The target is a DUF2845 domain-containing protein from Gammaproteobacteria.

Target sequence: MKTLPCLFAATLLLASTANANTFRCESKLVSVGDRTVEVQRKCGEPASRNFIGYSETTSGRQEMQVEEWVYGPNNGMYHYLRFVGGRLSEIDSQRN

Starting nanobody binder, numbered sequentially along the chain: EVQLVESGGGLVQPGGSLTLSCAASGSISSFYAIAWYRQAPGKKRELVAGIFSDGLKIYMDSVKGRFTISRDNAKNSVYLQMNSLRAEDTAVYYCAARDRYDLSKFYWGQGTLVTVSS

Predicted starting complex, target first:
């Protein structure tokens, strides 16, 4: 009667929140570390882009502009990309 | 329901300092980000400083070097240390939290007034 594996419960909990080092826009892979121009070349114009502010550095603030780009929805998925100093630093993908 | 309560606002002279506090009803580590916004009369609400769940801190250009955001996960609180205050910093300051599982969703406090006046 308990032949069904308990793996369903564990995998379900981990799949609902994705912090990833990559995401795929169609056939192309975007990775943490990619520059803004590279991401736009691979994935086209985002649905939105917003300047958020400046991250502090020990040497200065010019390279440390922080932006957020949003791609999607693609099959119900939204991809929130945070750029720090023109480089992709975090990808957060979520449905609806 | 998420609740955010700001405190620490008041009247201060130019060059003075204030510390704002934002207490959350739940664990602050469960949010994507927590930030301070401000709105002066007749102005749009603007981001002042924020802290992401991974510890990244951001500041608007006009407050860099004067304001410091910090968090204390054990107290479920985020703080804004405001130094070298200027008249143009006069505004209602709002704490906002961005939901981790719906990044389009924000929770807002009621605001705390900061007045910088001689």
């Amino acid at each position: 009667m308990k032949t069904l594996p308990c793996l369903f419960a564990a995998t379900l909990l981990l799949a609902s929140t994705a912090n990833a080092n990559t995401f795929r826009c169609e056939s192309k892979l975007v990775s943490v570390g990619d520059r803004t121009v590279e991401v736009q070349r691979k994935c086209g114009e985002p649905a939105s882009r917003n300047f958020i502010g400046y991250s502090e550095t020990t040497s200065g603030r010019q390279e440390m502009q922080v932006e957020e780009w949003v791609y999607g929805p693609n099959n119900g998925m939204y991809h929130y990309l945070r750029f720090v100093g023109g480089r992709l630093s975090e990808i957060d993908s979520q449905r609806n | 329901e998420v609740q955010l309560v700001e405190s620490g606002g008041g009247l201060v002279q130019p060059g003075g300092s204030l510390t704002l506090s934002c207490a959350a009803s739940g664990s602050i580590s469960s949010f994507y980000a927590i930030a301070w916004y401000r709105q002066a009369p007749g102005k749009k609400r603007e981001l002042v400083a924020g802290i992401f769940s991974d510890g990244l801190k951001i500041y608007m250009d006009s407050v860099k070097g004067r304001f410091t955001i910090s968090r204390d996960n054990a107290k479920n609180s985020v703080y804004l240390q405001m130094n070298s205050l200027r008249a143009e910093d006069t505004a209602v300051y709002y704490c906002a939290a961005r939901d981790r599982y719906d990044l389009s969703k924000f929770y807002w406090g009621q605001g705390t007034l900061v007045t910088v006046s001689s």

All structures and binding outcomes here are computed predictions, not laboratory measurements.

## Variant 1: positions 58 and 59

The binder's CDR2 receives leucine in place of Ile58 and asparagine in place of Tyr59. Ile58 rests against target Ile52, Tyr54 and Val66, while Tyr59 touches target Glu56 and forms a backbone hydrogen bond with Tyr54.

The predicted outcome for binding is essentially no change, so the starting design remains the parent sequence. Leu58 keeps only Val66. Asn59 preserves the backbone bond, and binder Lys57 gains one to target Ser55, which may offset the lost packing.

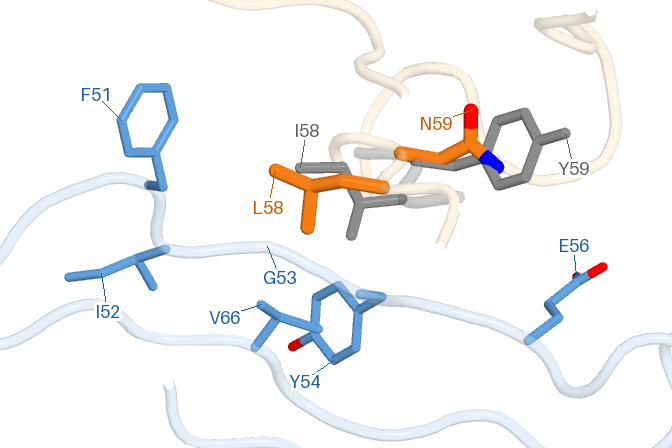
Leucine in place of Ile58 and asparagine in place of Tyr59 near target Ile52, Tyr54 and Val66, with old side chains gray, new ones orange and target residues blue. Dashes in these pictures mark polar contacts in a single prediction; the text counts only contacts that most of the models share.

## Variant 2: positions 32, 101, 102 and 106

This variant has lysine in place of Tyr32, arginine in place of Tyr101, asparagine in place of Asp102 and tyrosine in place of Phe106. In CDR1, Tyr32 grazes target Glu68, Arg82, Glu90 and Asp92. In CDR3, Tyr101 lies against target Thr17, Asp102 brushes Gln94, and Phe106 has no lasting contact.

With these mutations, predicted binding is stronger, and the variant becomes the parent sequence. Lys32 forms salt bridges with target Glu90 and Asp92, while the other new residues make little or no contact. Placing a positive charge at this acidic patch is the likeliest explanation, though no mutation is tested alone.

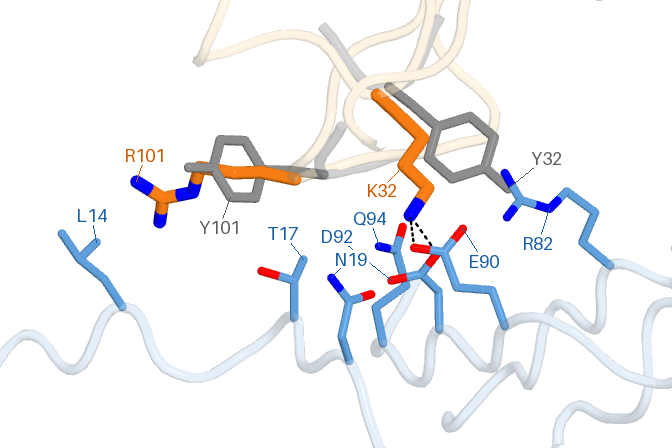
Lysine in place of Tyr32 and arginine in place of Tyr101, with target Thr17, Glu90, Asp92 and Gln94.

## Variant 3: position 56

CDR2 takes phenylalanine in place of Leu56, which sits against target Val66 and Arg82. Predicted affinity decreases relative to the parent sequence.

The ring keeps both contacts and also reaches target Ser55 and Val84, but binder Phe52 loses Arg82 and binder Ile58 loses Tyr54. The extra bulk seems to gain contacts at its neighbours' expense.

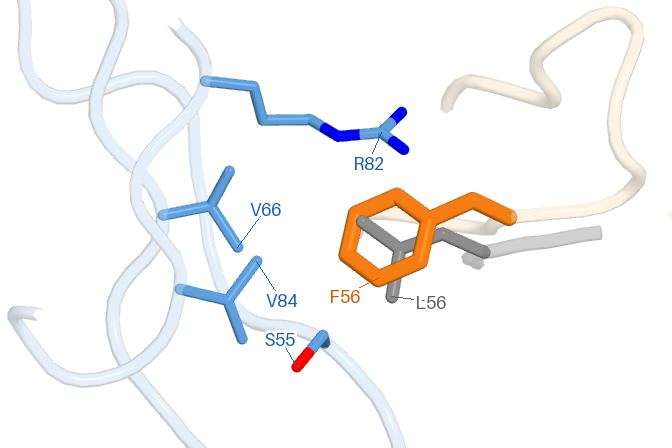
Phenylalanine in place of Leu56, beside target Ser55, Val66, Arg82 and Val84.

## Variant 4: positions 54 and 103

The mutations are asparagine in place of Asp54 and aspartate in place of Leu103. Asp54, in CDR2, forms a salt bridge with target Arg82, close to the like-charged Glu90. Leu103, in CDR3, nestles against target Tyr80, Asp92 and Gln94, with a backbone hydrogen bond to Gln94.

The bottom line is far poorer predicted binding, with no reliable placement on the target. Removing a salt bridge and putting a carboxylate beside target Asp92 could each contribute.

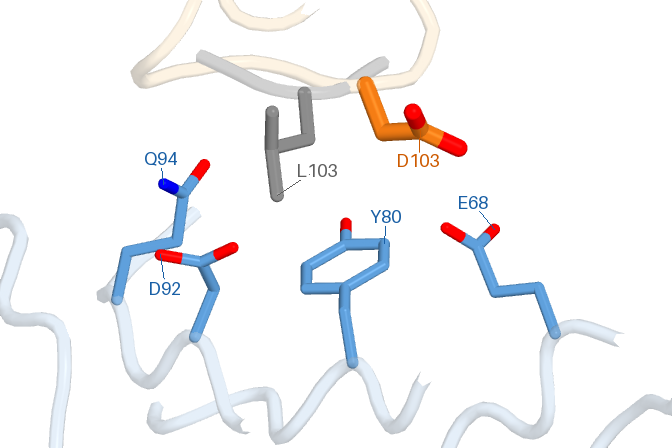
Aspartate in place of Leu103, overlaid on the parent's pose near target Tyr80, Asp92 and Gln94.

## Variant 5: positions 100 and 103

CDR3 receives leucine in place of Arg100 and histidine in place of Leu103. Both old residues make backbone hydrogen bonds to target Gln94, and Leu103 also lies against Tyr80 and Asp92. The computed outcome for binding is a decline.

His103 keeps leucine's contacts and adds hydrogen bonds to Asp92 and Gln94. However, Leu100 only skims Gln94, and binder Leu56 loses target Val66. The added bonds apparently fail to repay those losses, and either mutation could be responsible.

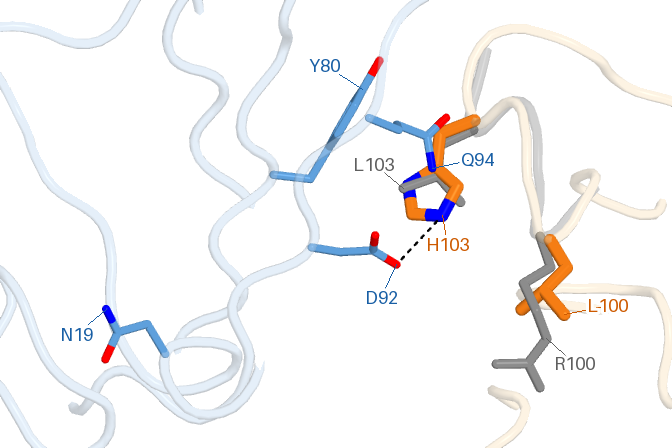
Histidine in place of Leu103 and leucine in place of Arg100, with target Tyr80, Asp92 and Gln94.

## Variant 6: positions 54, 57, 102 and 103

The binder takes glycine in place of Asp54, histidine in place of Lys57, threonine in place of Asn102 and phenylalanine in place of Leu103. Asp54 pairs with target Arg82, and Leu103 covers target Tyr80, Asp92 and Gln94. Lys57 and Asn102 make only glancing contacts.

With these mutations, modelled binding is much weaker than for the parent sequence, and no dependable pose emerges. The missing charge at 54 and the larger side chain at 103 are plausible causes.

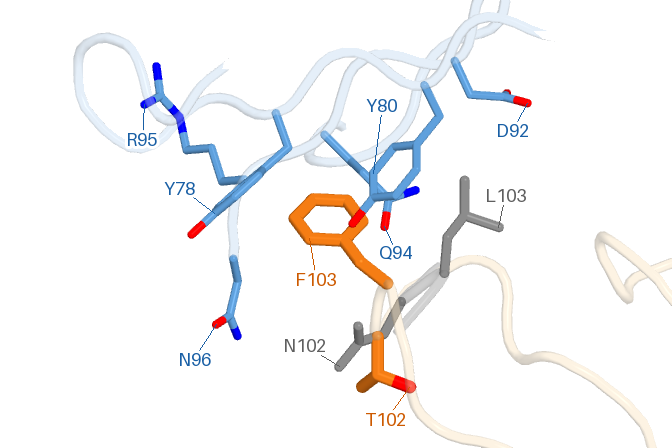
Phenylalanine in place of Leu103 and threonine in place of Asn102, overlaid on the parent's pose near target Tyr80, Gln94 and Asn96.

## Variant 7: position 103

The only mutation is isoleucine in place of Leu103, the binder residue lying across target Tyr80, Asp92 and Gln94. Expected affinity falls relative to the parent sequence.

Ile103 keeps Tyr80 and Gln94 but loses Asp92. Farther away, target Ile52 exchanges binder Leu47 for Phe52, and binder Lys57 gains a backbone bond to target Glu56. Because the two side chains are isomers, shape probably matters here beyond hydrophobicity.

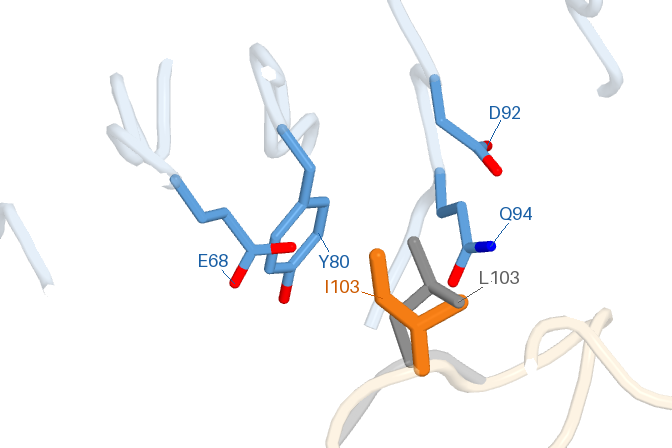
Isoleucine in place of Leu103, beside target Tyr80, Asp92 and Gln94.

## Variant 8: positions 52, 98, 101 and 102

This variant carries tyrosine in place of each of Phe52, Arg98 and Arg101, plus aspartate in place of Asn102. Phe52 leans on target Arg82, Arg98 forms a salt bridge with target Glu68, and the other two brush target Gln94.

The net prediction is much poorer binding, and the complex is too uncertain for its contacts to be read. CDR3 loses two positive charges and gains a negative one, which likely suits the acidic surface badly.

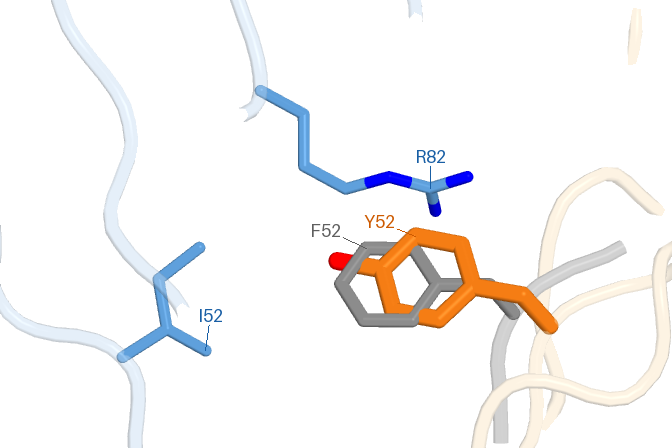
Tyrosine in place of Phe52, with target Ile52 and Arg82.

## Variant 9: position 56

The binder receives isoleucine in place of Leu56, which contacts target Val66 and Arg82. The predicted result is a decline in binding.

Ile56 only grazes target Ser55, Arg82 and Val84. Branching nearer the backbone probably keeps it from filling the space leucine occupies.

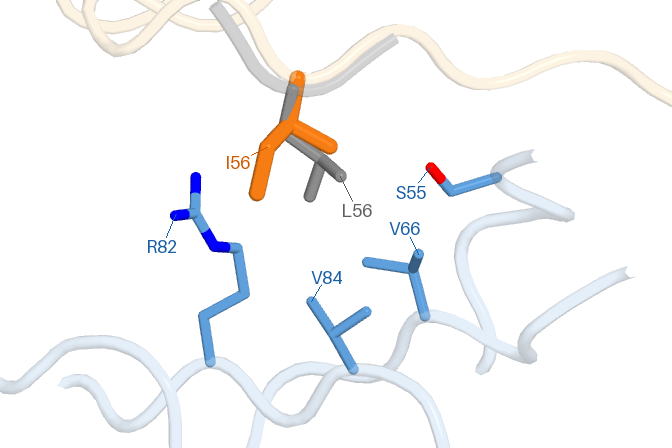
Isoleucine in place of Leu56, near target Ser55, Val66, Arg82 and Val84.

## Variant 10: positions 56 and 103

Here the binder has tryptophan in place of Leu56, which meets target Val66 and Arg82, and histidine in place of Leu103, which meets target Tyr80, Asp92 and Gln94. With both present, predicted binding is far weaker than for the parent sequence.

No trustworthy pose is found. Disturbing two closely fitted sites at once would be consistent with the earlier variants at these positions.

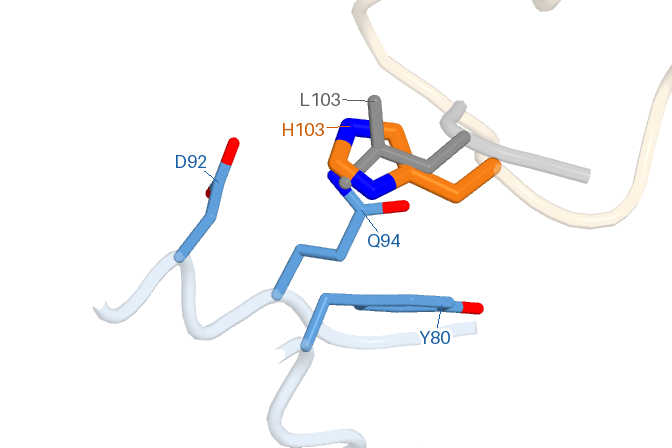
Histidine in place of Leu103, with target Tyr80, Asp92 and Gln94.

## Variant 11: position 100

CDR3 takes lysine in place of Arg100, whose backbone bonds to target Gln94. Computed affinity roughly matches that of the parent sequence, which is retained.

Lys100 keeps the bond and the charge, suggesting that arginine's guanidinium group adds nothing special.

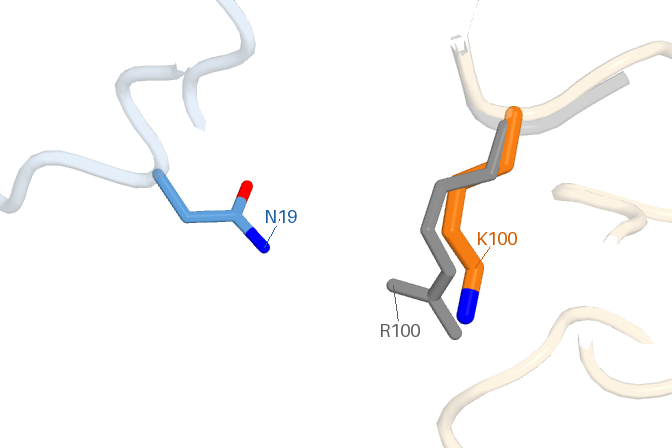
Lysine in place of Arg100, near target Asn19.

## Variant 12: position 58

CDR2 has valine in place of Ile58, which touches target Ile52, Tyr54 and Val66. The bottom line is improved predicted binding, and this variant becomes the parent sequence.

Val58 reaches the same partners with one carbon fewer. It may fit more comfortably, but the contacts alone do not explain the gain.

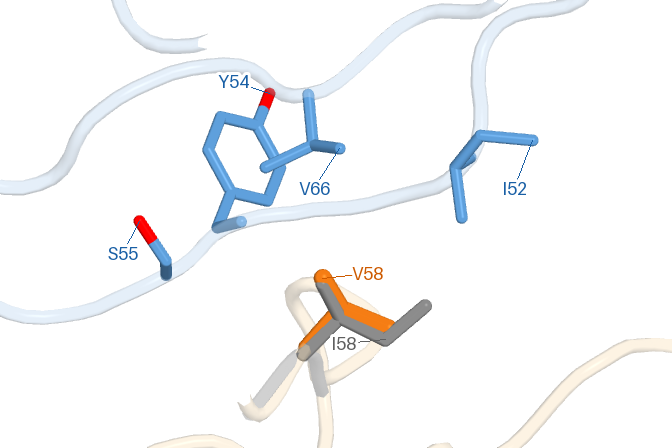
Valine in place of Ile58, against target Ile52, Tyr54 and Val66.

## Variant 13: position 104

The mutation is alanine in place of Ser104, a CDR3 residue in faint contact with target Tyr80. The modelled outcome is no real change in binding, and serine stays.

Ala104 merely skims target Tyr80 and Asn96, so the hydroxyl appears dispensable.

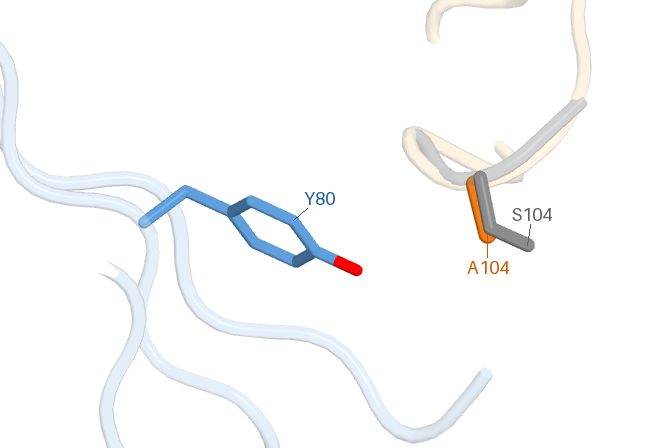
Alanine in place of Ser104, beside target Tyr80.

## Variant 14: positions 33 and 100

The binder takes methionine in place of Ala33, a CDR1 residue without persistent target contact, and leucine in place of Arg100, which bonds through its backbone to target Gln94. With this pair, predicted binding is stronger, and both mutations enter the parent sequence.

Met33 also lacks a steady partner, and Leu100 keeps the backbone bond. The contacts neither explain the improvement nor show which mutation supplies it.

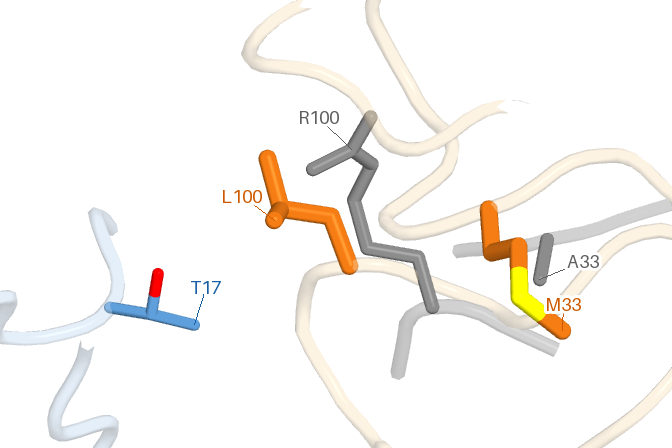
Leucine in place of Arg100 and methionine in place of Ala33, with target Thr17.

## Variant 15: position 58

This variant puts isoleucine back in place of Val58, which lies against target Ile52, Tyr54 and Val66. Predicted affinity decreases relative to the parent sequence.

The partners are again unchanged. The preference for valine now holds in two backgrounds, which suggests a subtle difference in fit.

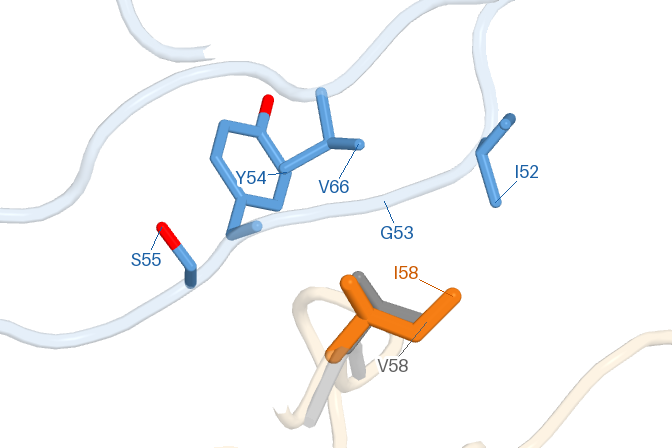
Isoleucine in place of Val58, beside target Ile52, Tyr54 and Val66.

## Variant 16: positions 58 and 101

Isoleucine in place of Val58 is combined with aspartate in place of Arg101. Val58 contacts target Ile52, Tyr54 and Val66, while Arg101 only brushes target Gln94 and Asn96. Overall, predicted binding is far poorer.

Ile58 keeps those partners, and Asp101 grazes Gln94. Isoleucine alone costs less, which points to Asp101 for the additional drop. Repulsion from the target's acidic residues is a plausible reason, since it needs no direct contact.

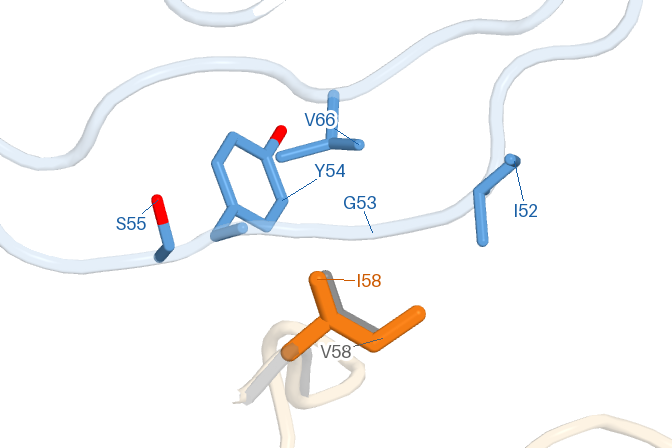
Isoleucine in place of Val58, with target Ile52, Tyr54, Ser55 and Val66.

## Variant 17: position 57

CDR2 receives threonine in place of Lys57, which lightly touches target Tyr54 and Ser55. The expected outcome for binding is little change, and the parent sequence keeps lysine.

Thr57 makes the same faint contacts, so this side chain probably contributes little.

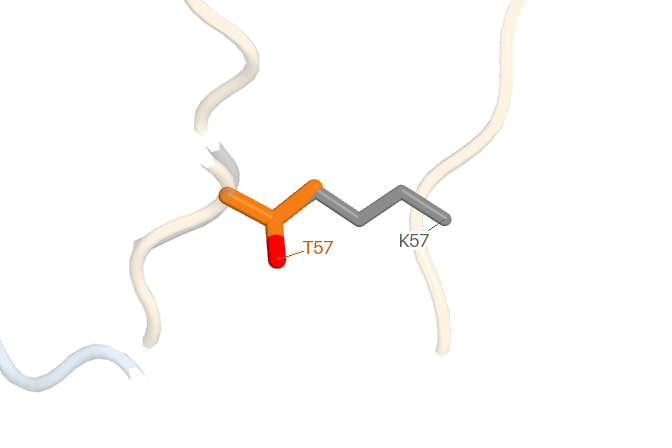
Threonine in place of Lys57, with no target residue near enough to draw.

## Variant 18: position 58

The binder has methionine in place of Val58, at the patch formed by target Ile52, Tyr54 and Val66. With methionine there, computed binding is weaker than for the parent sequence.

Met58 holds only Ile52, while binder Phe52 picks up Val66. A long, flexible chain seems to cover this patch less well than a compact, branched one.

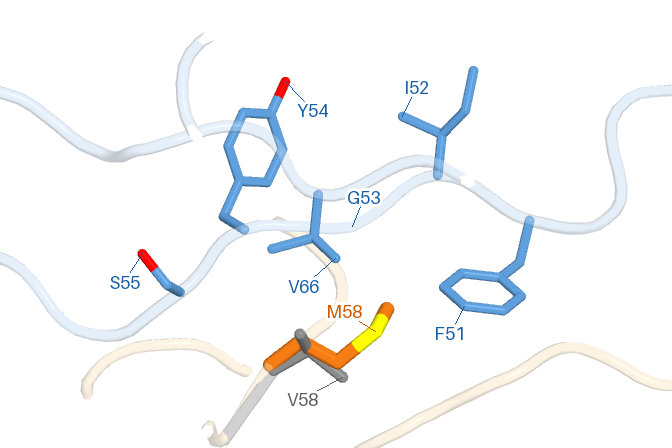
Methionine in place of Val58, near target Ile52, Tyr54 and Val66.

## Variant 19: positions 54, 59, 98 and 103

The mutations are glutamate in place of Asp54, leucine in place of Tyr59, lysine in place of Arg98 and valine in place of Leu103. Asp54 and Arg98 form salt bridges with target Arg82 and Glu68, respectively. Tyr59 bonds to the backbone of target Tyr54, and Leu103 covers target Tyr80, Asp92 and Gln94. Predicted affinity drops sharply relative to the parent sequence.

The salt bridges and backbone bonds survive, and Leu59 touches target Glu56. However, Val103 packs against Tyr80 alone, and binder Lys32 now lies near the like-charged Arg82. Lost packing and altered charge geometry may add up, though no single mutation can be blamed.

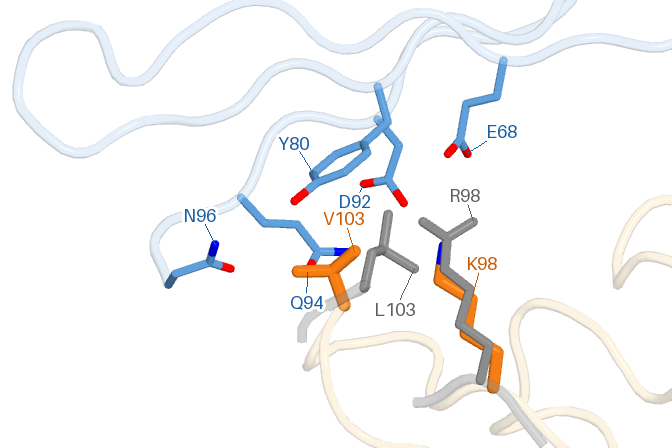
Valine in place of Leu103 and lysine in place of Arg98, with target Glu68, Tyr80, Asp92 and Gln94.

## The resulting design and the target's preferences

The best design is variant 14, which includes the mutations of variants 2 and 12 and is predicted to bind far better than the starting nanobody.

Final sequence: EVQLVESGGGLVQPGGSLTLSCAASGSISSFKMIAWYRQAPGKKRELVAGIFSDGLKVYMDSVKGRFTISRDNAKNSVYLQMNSLRAEDTAVYYCAARDLRNLSKYYWGQGTLVTVSS

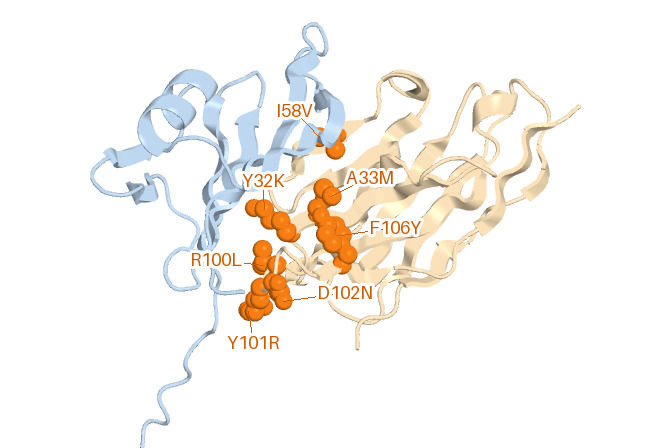
The whole final complex, with the target pale blue, the binder pale orange and side chains that differ from the start as orange spheres.

The predictions favor a binder that complements the charges on the target's strands. Binder Lys32 pairs with target Glu90 and Asp92, Arg98 with target Glu68, Asp54 with target Arg82, and framework Lys64 with target Glu63, although none of these pairings is tested alone.

They also favor closely fitted aliphatic side chains: valine at 58 against target Ile52, Tyr54 and Val66, leucine at 56 against Val66 and Arg82, and leucine at 103 against Tyr80, Asp92 and Gln94. Binder Leu47, Phe52 and Asp61 add packing. Binder positions 59 and 100 bond through the backbone and appear more tolerant, as do the lightly engaged 57 and 104.

The changes to avoid, on these predictions, are an aromatic ring or isoleucine at 56, longer side chains than valine at 58, replacement of Leu103, and added negative charge in CDR3, most clearly at 101.